Student: How does the starting design sit on its target, the NTF2-related export protein-like from Teleopsis dalmanni?

Target: MDPALKEQMSHQIADSFTKSYYGAMDKSREKVIDFYMDGFMIDWNEEYFRERETAQDFLLHKTPESEHEITSIMPVVKTTEKVKGITSMSVNAMGNVHYKGLGVKVFYQDFHLVKMGNDWKIYSTILRD

Starting binder: MERFFELLGVDDVEDAREFFQRLAQIAFDVMREYDLPLPTRREILSKLKEIQRHFARNGHDEVYRKAKELLDFVEEKVREQ

Computed backbone of the complex, before any changes:
């Protein structure tokens, strides 16, 4: 595949994924767990979640309502993925988040995404805010 | 604050993604530990974004130098608190 086309595709995938993910985080928090594949890992400010029930409880009940403003999105595709088809990639998102009751923070989040059928699922993510 | 840079362990990093993730984690952990003000946090974020843009284009020495400059900046801001 043309390297320039692969770069364009990776940016399109990253843009679509982050729009959907943060849209869910902000407006449909109960659906966020569905972005995660089996065997996932969440690293949230050094708290680790690997089980769906505890991750869902954390996302729904232990994180405030949020409004994300993404100011930078950067896909990262390994050299081997650029030669073959893109089946996994990292997406780095940075920006501002307004948490109800806490105010505005900057955030950094890295996603390791794996293509599963027609969907991109989170294999792992690291959030810092 | 040479300690922040030593935590990177750059000799053990095997790819660009892992290096950047460790750098970002250190910077954010320090921002959080010392409760740095929002304008400073945004400035640190901006420097992280610049480093990421340079990573694929430059050799490890240049990215390494920019990472040290960022962490020195973070150290300076901690001292000003």
């Amino acid at each position: 595949m043309d390297p320039a086309l692969k770069e364009q595709m990776s940016h399109q995938i990253a843009d679509s994924f982050t729009k959907s993910y943060y849209g869910a985080m902000d407006k449909s928090r109960e659906k966020v767990i569905d972005f995660y594949m089996d065997g996932f890992m969440i690293d949230w400010n050094e708290e680790y979640f690997r089980e769906r029930e505890t991750a869902q409880d954390f996302l729904l009940h232990k994180t405030p309502e949020s409004e994300h403003e993404i100011t930078s999105i950067m896909p990262v595709v390994k050299t081997t993925e650029k030669v073959k088809g893109i089946t996994s990639m990292s997406v780095n998102a940075m920006g501002n988040v307004h948490y109800k009751g806490l105010g505005v923070k900057v955030f950094y989040q890295d996603f390791h995404l794996v293509k599963m059928g027609n969907d991109w699922k989170i294999y792992s993510t690291i959030l810092r805010d | 604050m040479e300690r922040f840079f030593e935590l990177l362990g750059v000799d053990d990093v095997e790819d660009a993604r892992e290096f950047f993730q460790r750098l970002a984690q250190i910077a954010f952990d320090v921002m959080r530990e010392y409760d740095l003000p929002l304008p400073t946090r945004r400035e640190i974020l901006s420097k992280l974004k610049e480093i990421q843009r340079h990573f694929a284009r430059n050799g490890h020495d240049e990215v390494y130098r920019k990472a040290k400059e960022l962490l020195d900046f973070v150290e300076e801001k901690v001292r000003e608190q």

Tutor: All structures and binding outcomes here are computed estimates, never measurements. The minibinder lays its second and third helices across the target's strands. On helix 2, Phe20 meets target Met94 and Tyr108, Phe28 lies against target Val106, Phe107, Tyr108, Arg128 and Asp129, and Arg17 forms a salt bridge with target Asp110. On helix 3, Leu45 and Lys49 reach target Met94. Each candidate makes substitutions in the incumbent, the best binder so far.

Student: Are glycine in place of Ala24, arginine in place of Gln25, glutamate in place of Phe28 and arginine in place of Lys49 predicted to leave the target bound more firmly?

Tutor: No, far less firmly, by prediction. No reliable pose emerges, so the cause is uncertain. Glycine tends to loosen helices, glutamate puts charge where a ring lay, and Arg25 replaces a hydrogen-bond partner of target Arg128 with a like charge.

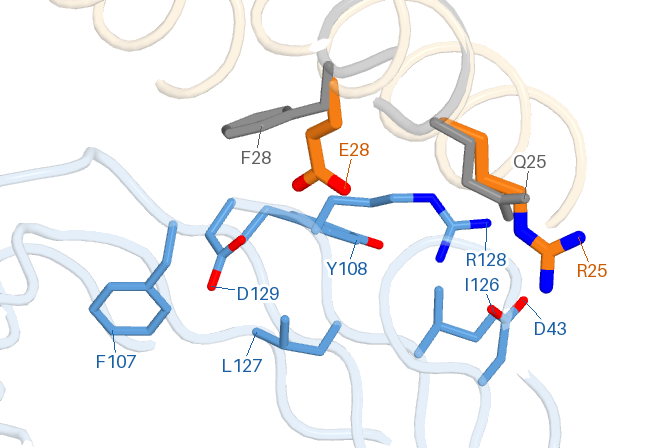
Binder substitutions Glu28 and Arg25 near target Tyr108 and Arg128, with old side chains gray, new ones orange and target residues blue. Only one of the repeated predictions is pictured each time, with dashes for its possible hydrogen bonds; the text goes by what most predictions agree on, which may be fewer bonds.

Student: If I introduce glutamate in place of Arg17, serine in place of Phe28 and phenylalanine in place of Leu38, does predicted binding go down?

Tutor: Yes, predicted binding drops. The binder sits differently: Glu17 has no lasting contact, Ser28 moves to target Asn92, and Phe38 finds target Met41, Ser124 and Ile126. Those contacts apparently cannot replace the original fit.

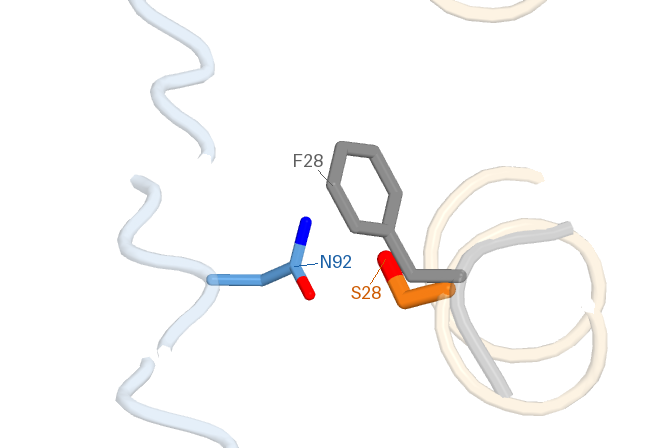
Serine in place of binder Phe28, with target Asn92.

Student: Is isoleucine in place of Lys49 a help, a hindrance or neither?

Tutor: A large help in the model, and this becomes the incumbent. Lysine hydrogen-bonded to target Thr71 and touched Ser72 and Met94; isoleucine rests against all three. A nonpolar side chain probably suits the methionine and avoids burying a charge. Binder Gln52 also gains a hydrogen bond to target Asn92, while Arg42 loses one to target Asn96.

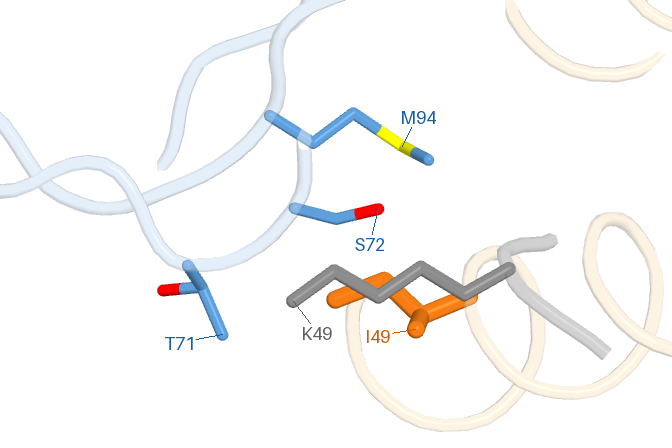
Isoleucine in place of binder Lys49, with target Thr71, Ser72 and Met94.

Student: Does phenylalanine in place of Met31 strengthen computed binding?

Tutor: No, computed binding gets weaker. Both side chains touch target Val106, but the rigid ring may nudge its neighbors. Binder Gln21 loses its hydrogen bond to target Asp110, and Arg32 trades packing against target Asn45 for a salt bridge with Glu46.

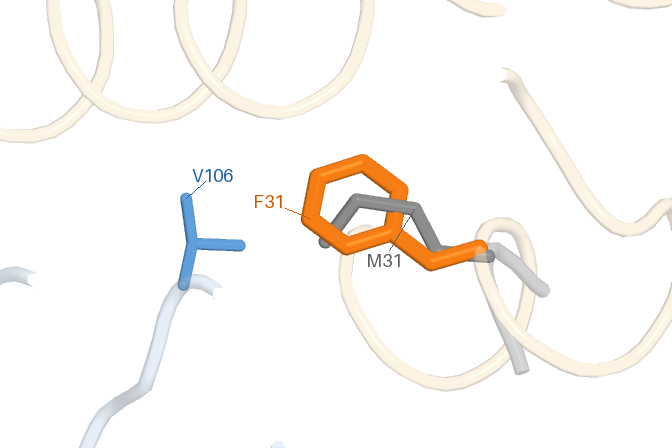
Phenylalanine in place of binder Met31, with target Val106.

Student: With isoleucine in place of Phe28 and methionine in place of Arg42, is the target expected to be held more firmly?

Tutor: No, far less firmly, the model suggests, and no dependable pose remains. Arg42 only grazed the target, whereas Phe28 had a broad footprint. That makes losing the ring the likelier cause, though the pair cannot be separated.

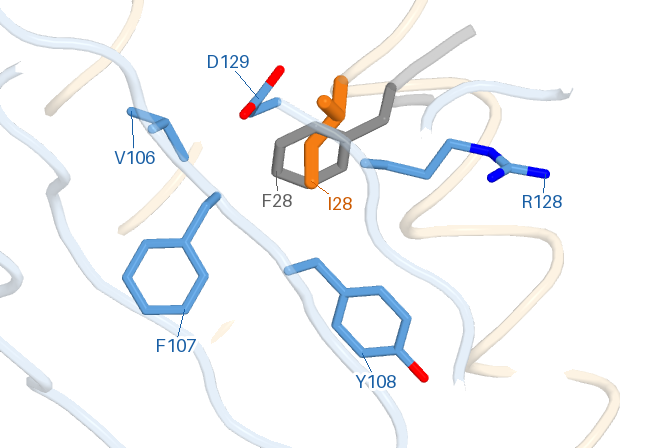
Isoleucine in place of binder Phe28, with target Val106, Tyr108 and Arg128.

Student: If I put leucine in place of Phe19, threonine in place of Gln21 and histidine in place of Phe28, does modelled binding fall?

Tutor: Yes, it is predicted to fall. Position 19 stays off the interface, and Thr21 hydrogen-bonds to target Asn92 instead of Asp110. The smaller, more polar ring of His28 keeps only target Phe107 and Tyr108. Binder Arg17 gains a salt bridge to target Glu7, but Ile49 and Gln52 leave target Met94, so lost packing may explain the drop.

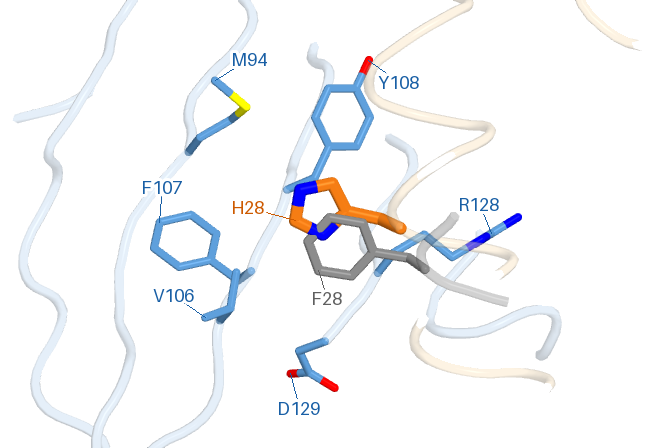
Histidine in place of binder Phe28, with target Val106, Phe107 and Tyr108.

Student: What is your verdict on valine in place of Phe28?

Tutor: A large predicted hindrance, leaving no trustworthy pose. This lone substitution shows that being nonpolar is not enough here. Valine is short and branches next to the backbone, so it probably cannot span the patch from target Val106 to Arg128.

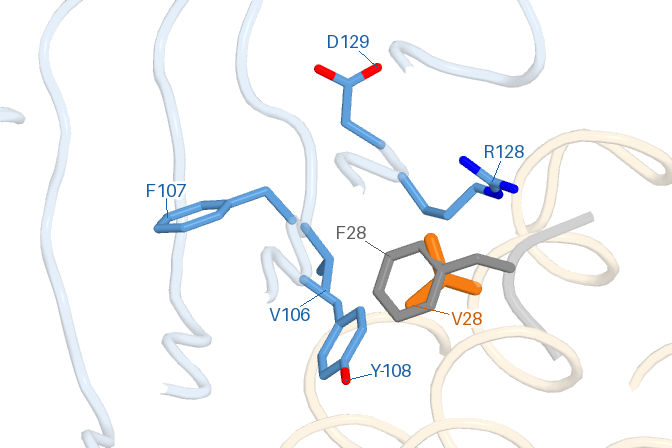
Valine in place of binder Phe28, with target Val106, Tyr108 and Arg128.

Student: Do asparagine in place of Gln52 and isoleucine in place of Tyr64 strengthen predicted binding?

Tutor: Yes, modelled binding strengthens, and both carry forward. Asn52 gives up a hydrogen bond to target Ser72 but keeps the one to Asn92, and still lies against Met74 and Met94. Binder Arg42 regains its bond to target Asn96. The shorter amide may fit more snugly, though position 64, away from the target on helix 4, could contribute indirectly.

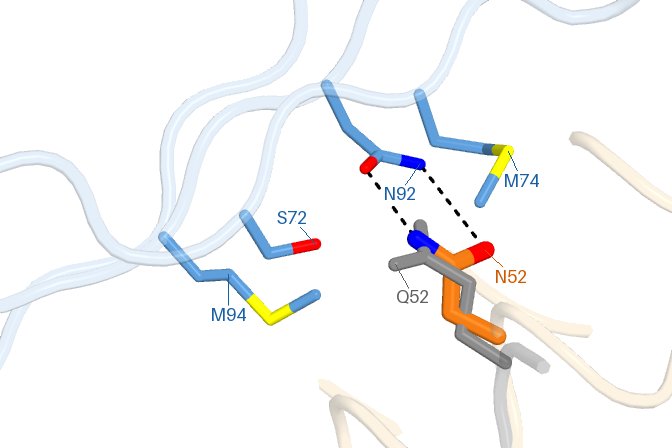
Asparagine in place of binder Gln52, with target Ser72, Met74, Asn92 and Met94.

Student: Is the modelled grip firmer with asparagine in place of Phe20, tyrosine in place of Phe28, phenylalanine in place of Arg32 and threonine in place of Arg42?

Tutor: No, it is predicted to be far looser, with no credible pose. The incumbent's two rings covered nonpolar surface, while its two arginines hydrogen-bonded to target Asn45 and Asn96. Disturbing them all at once tells us little about tyrosine itself.

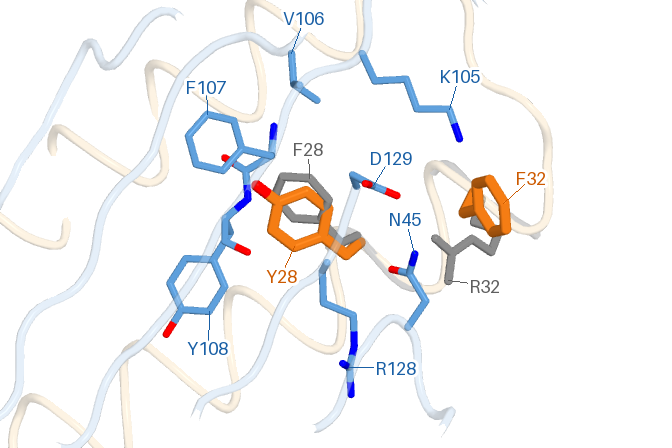
Binder substitutions Tyr28 and Phe32, with target Asn45, Tyr108 and Arg128.

Student: If I introduce isoleucine in place of Gln25, glutamine in place of Arg42 and lysine in place of Phe55, is binding expected to go down?

Tutor: No, predicted binding goes up, making this the incumbent. Ile25 gives up a hydrogen bond to target Arg128 but rests on both it and Ile126. Gln42 preserves the bond to target Asn96, and Lys55 brushes target Met74 and Val76. Added nonpolar contact at 25 is a plausible reason, but it is not isolated.

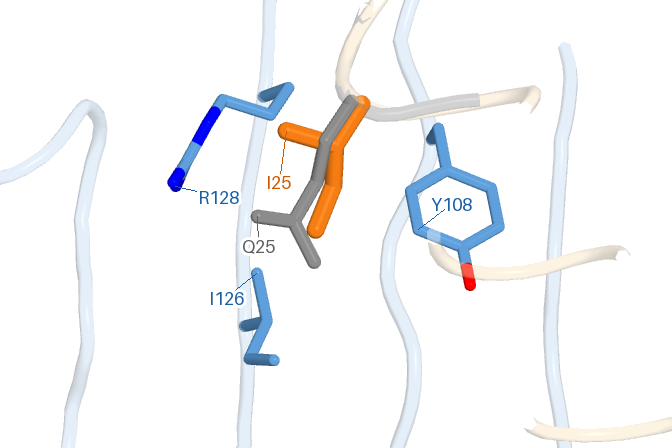
Isoleucine in place of binder Gln25, with target Tyr108, Ile126 and Arg128.

Student: Are leucine in place of Phe28 and glutamine in place of Asn52 a help or a hindrance?

Tutor: Neither, really, in the prediction, so the incumbent stays. Leu28 keeps the ring's partners except target Asp129, while Gln52 hydrogen-bonds to target Ser72 instead of Asn92. Leucine branches farther from the backbone than valine or isoleucine, which may let it mimic phenylalanine.

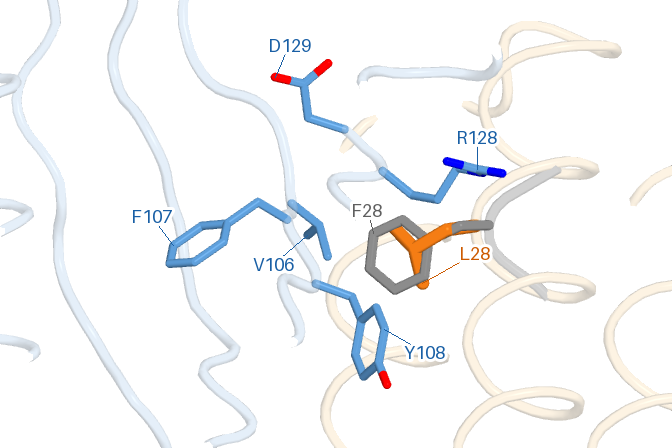
Leucine in place of binder Phe28, with target Val106, Tyr108 and Arg128.

Student: Does computed binding strengthen with glycine in place of Gln21, glutamate in place of Gln42 and phenylalanine in place of Leu45?

Tutor: No, it is expected to weaken. Gly21 loses contact with target Ile126, Glu42 loses the hydrogen bond to target Asn96, and Phe45 merely keeps leucine's partners, target Met94, Gly95 and Val106. Binder Arg17, Phe20 and Leu38 also shed contacts, so the cost may be shared.

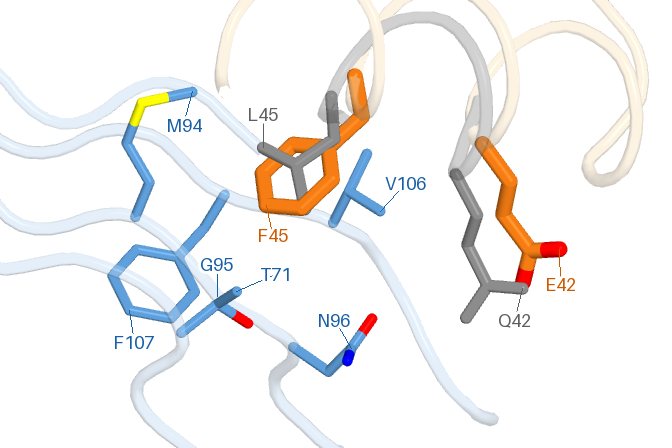
Binder substitutions Phe45 and Glu42, with target Met94, Asn96 and Val106.

Student: Are tyrosine in place of Phe20 and glutamine in place of Phe28 predicted to hold the target more firmly than the incumbent does?

Tutor: No, less firmly, as modelled. Tyr20 keeps target Met94 but loses Tyr108, and Gln28 retains only target Tyr108 and Arg128. A polar amide probably covers this patch poorly, although either substitution could contribute.

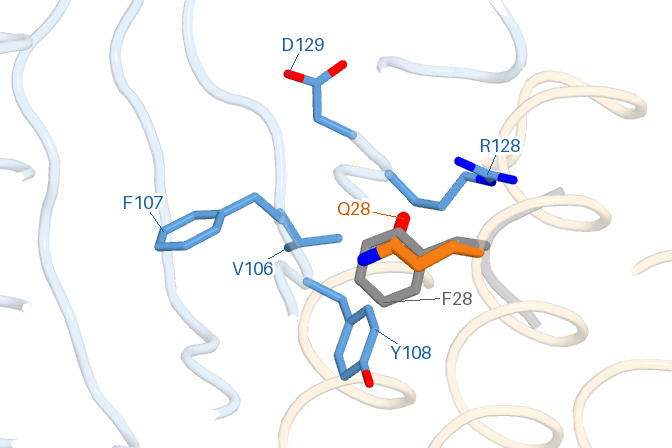
Glutamine in place of binder Phe28, with target Val106, Tyr108 and Arg128.

Student: If I use methionine in place of Arg53 and leucine in place of Lys55, does modelled binding drop?

Tutor: No, predicted binding holds steady, and the incumbent stays. Met53 touches target Met74 as arginine did, and Leu55 gives up only glancing contacts. Charge seems to matter little at this end of helix 3.

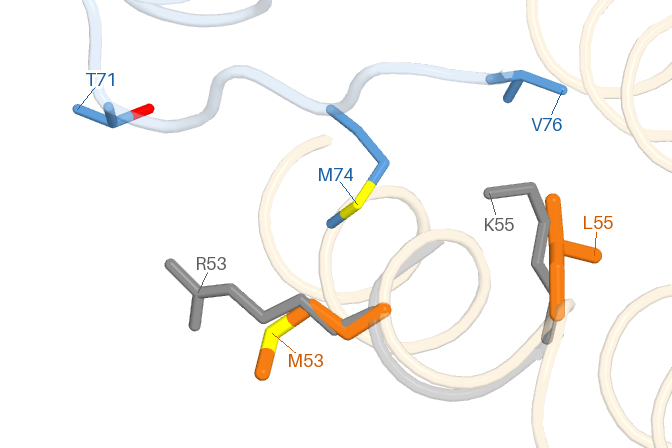
Binder substitutions Met53 and Leu55, with target Met74 and Val76.

Student: How do you judge proline in place of Gln21, lysine in place of Arg53 and methionine in place of Leu71?

Tutor: Neither help nor hindrance, by computation, so none is kept. Pro21 leaves target Ile126, Lys53 only skims target Met74, and position 71 stays clear of the target. Binder Ile25 gains target Tyr108, perhaps offsetting the loss of Arg17's salt bridge. Proline usually strains a helix, and the contacts do not explain its tolerance.

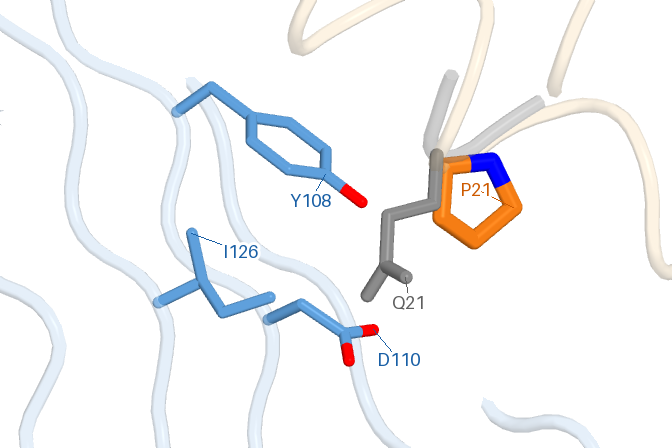
Proline in place of binder Gln21, with target Tyr108, Asp110 and Ile126.

Student: Are asparagine in place of Arg17, phenylalanine in place of Gln42 and serine in place of Asn52 expected to strengthen binding?

Tutor: No, predicted binding stays about the same, and the incumbent stands. Asn17 cannot keep the salt bridge to target Asp110, and Ser52 loses the hydrogen bond to target Asn92. Phe42 swaps its predecessor's hydrogen bond for packing against target Asn96, Val104 and Val106, which may compensate.

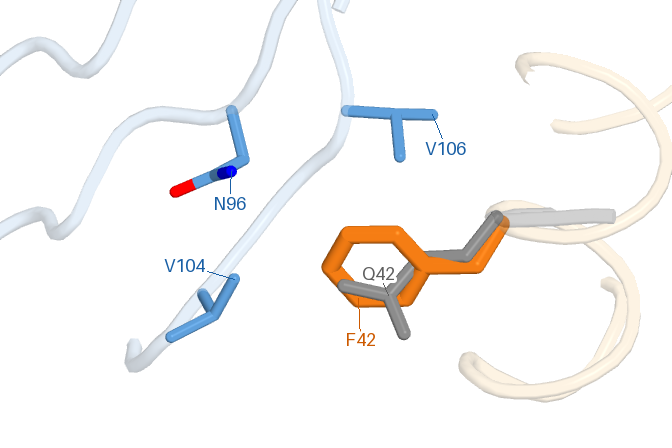
Phenylalanine in place of binder Gln42, with target Asn96, Val104 and Val106.

Student: Is the target predicted to be bound more firmly with aspartate in place of Glu6, aspartate in place of Arg17, isoleucine in place of Thr40 and glutamine in place of Arg65?

Tutor: Yes, more firmly in the prediction, and all are kept. Asp17 still touches target Val76 but loses the salt bridge to Asp110, and binder Phe20 leaves target Tyr108. Positions 6, 40 and 65 make no lasting contact with the target, so the contacts do not explain the gain.

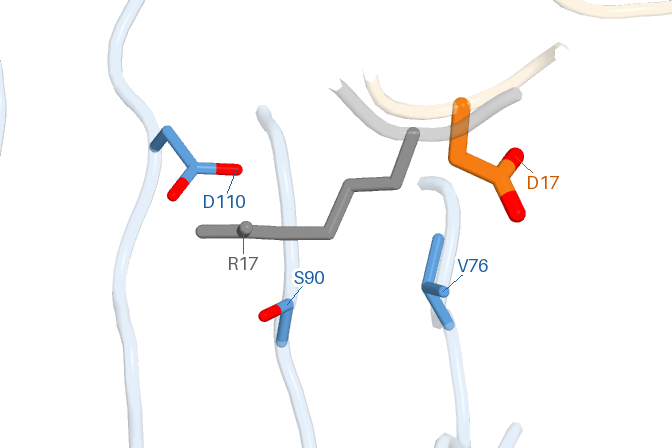
Aspartate in place of binder Arg17, with target Val76, Ser90 and Asp110.

Student: Which design is best overall?

Tutor: That last candidate, which has a confidently modelled interface and is predicted to bind far better than the start.

Final binder: MERFFDLLGVDDVEDADEFFQRLAIIAFDVMREYDLPLPIRQEILSKLIEINRHKARNGHDEVIQKAKELLDFVEEKVREQ

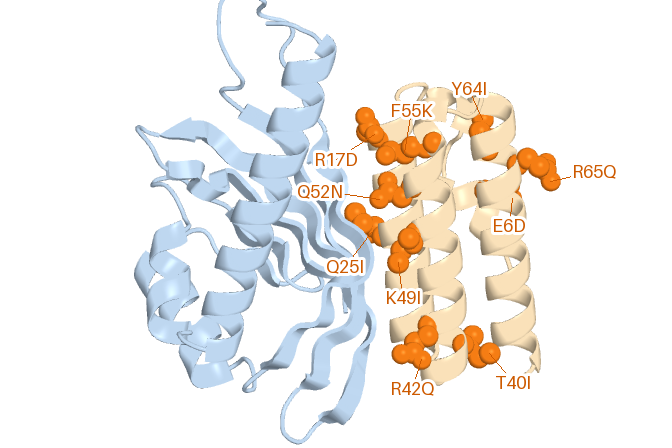
The final complex, with the target pale blue, the binder pale orange and side chains that differ from the start as orange spheres.

Student: What does this target want from a binder?

Tutor: The predictions favor nonpolar coverage of its strands. Binder position 28 wants phenylalanine, or perhaps leucine, against target Val106, Phe107, Tyr108 and Arg128. Isoleucine at 49 is the clearest single gain, joining Phe20 and Leu45 around target Met94. Flexible methionine suits position 31 better than phenylalanine.

The favored design also sets Ile25 on target Ile126, with the amides Gln42 and Asn52 hydrogen-bonding to target Asn96 and Asn92, though these arrived alongside other substitutions. Binder Asp29 and Arg32 keep polar links to target Arg128 and Asn45, while the salt bridge from position 17 appears dispensable.

The predictions argue against lysine at 49 and, at 28, against side chains that are small, polar or branched next to the backbone.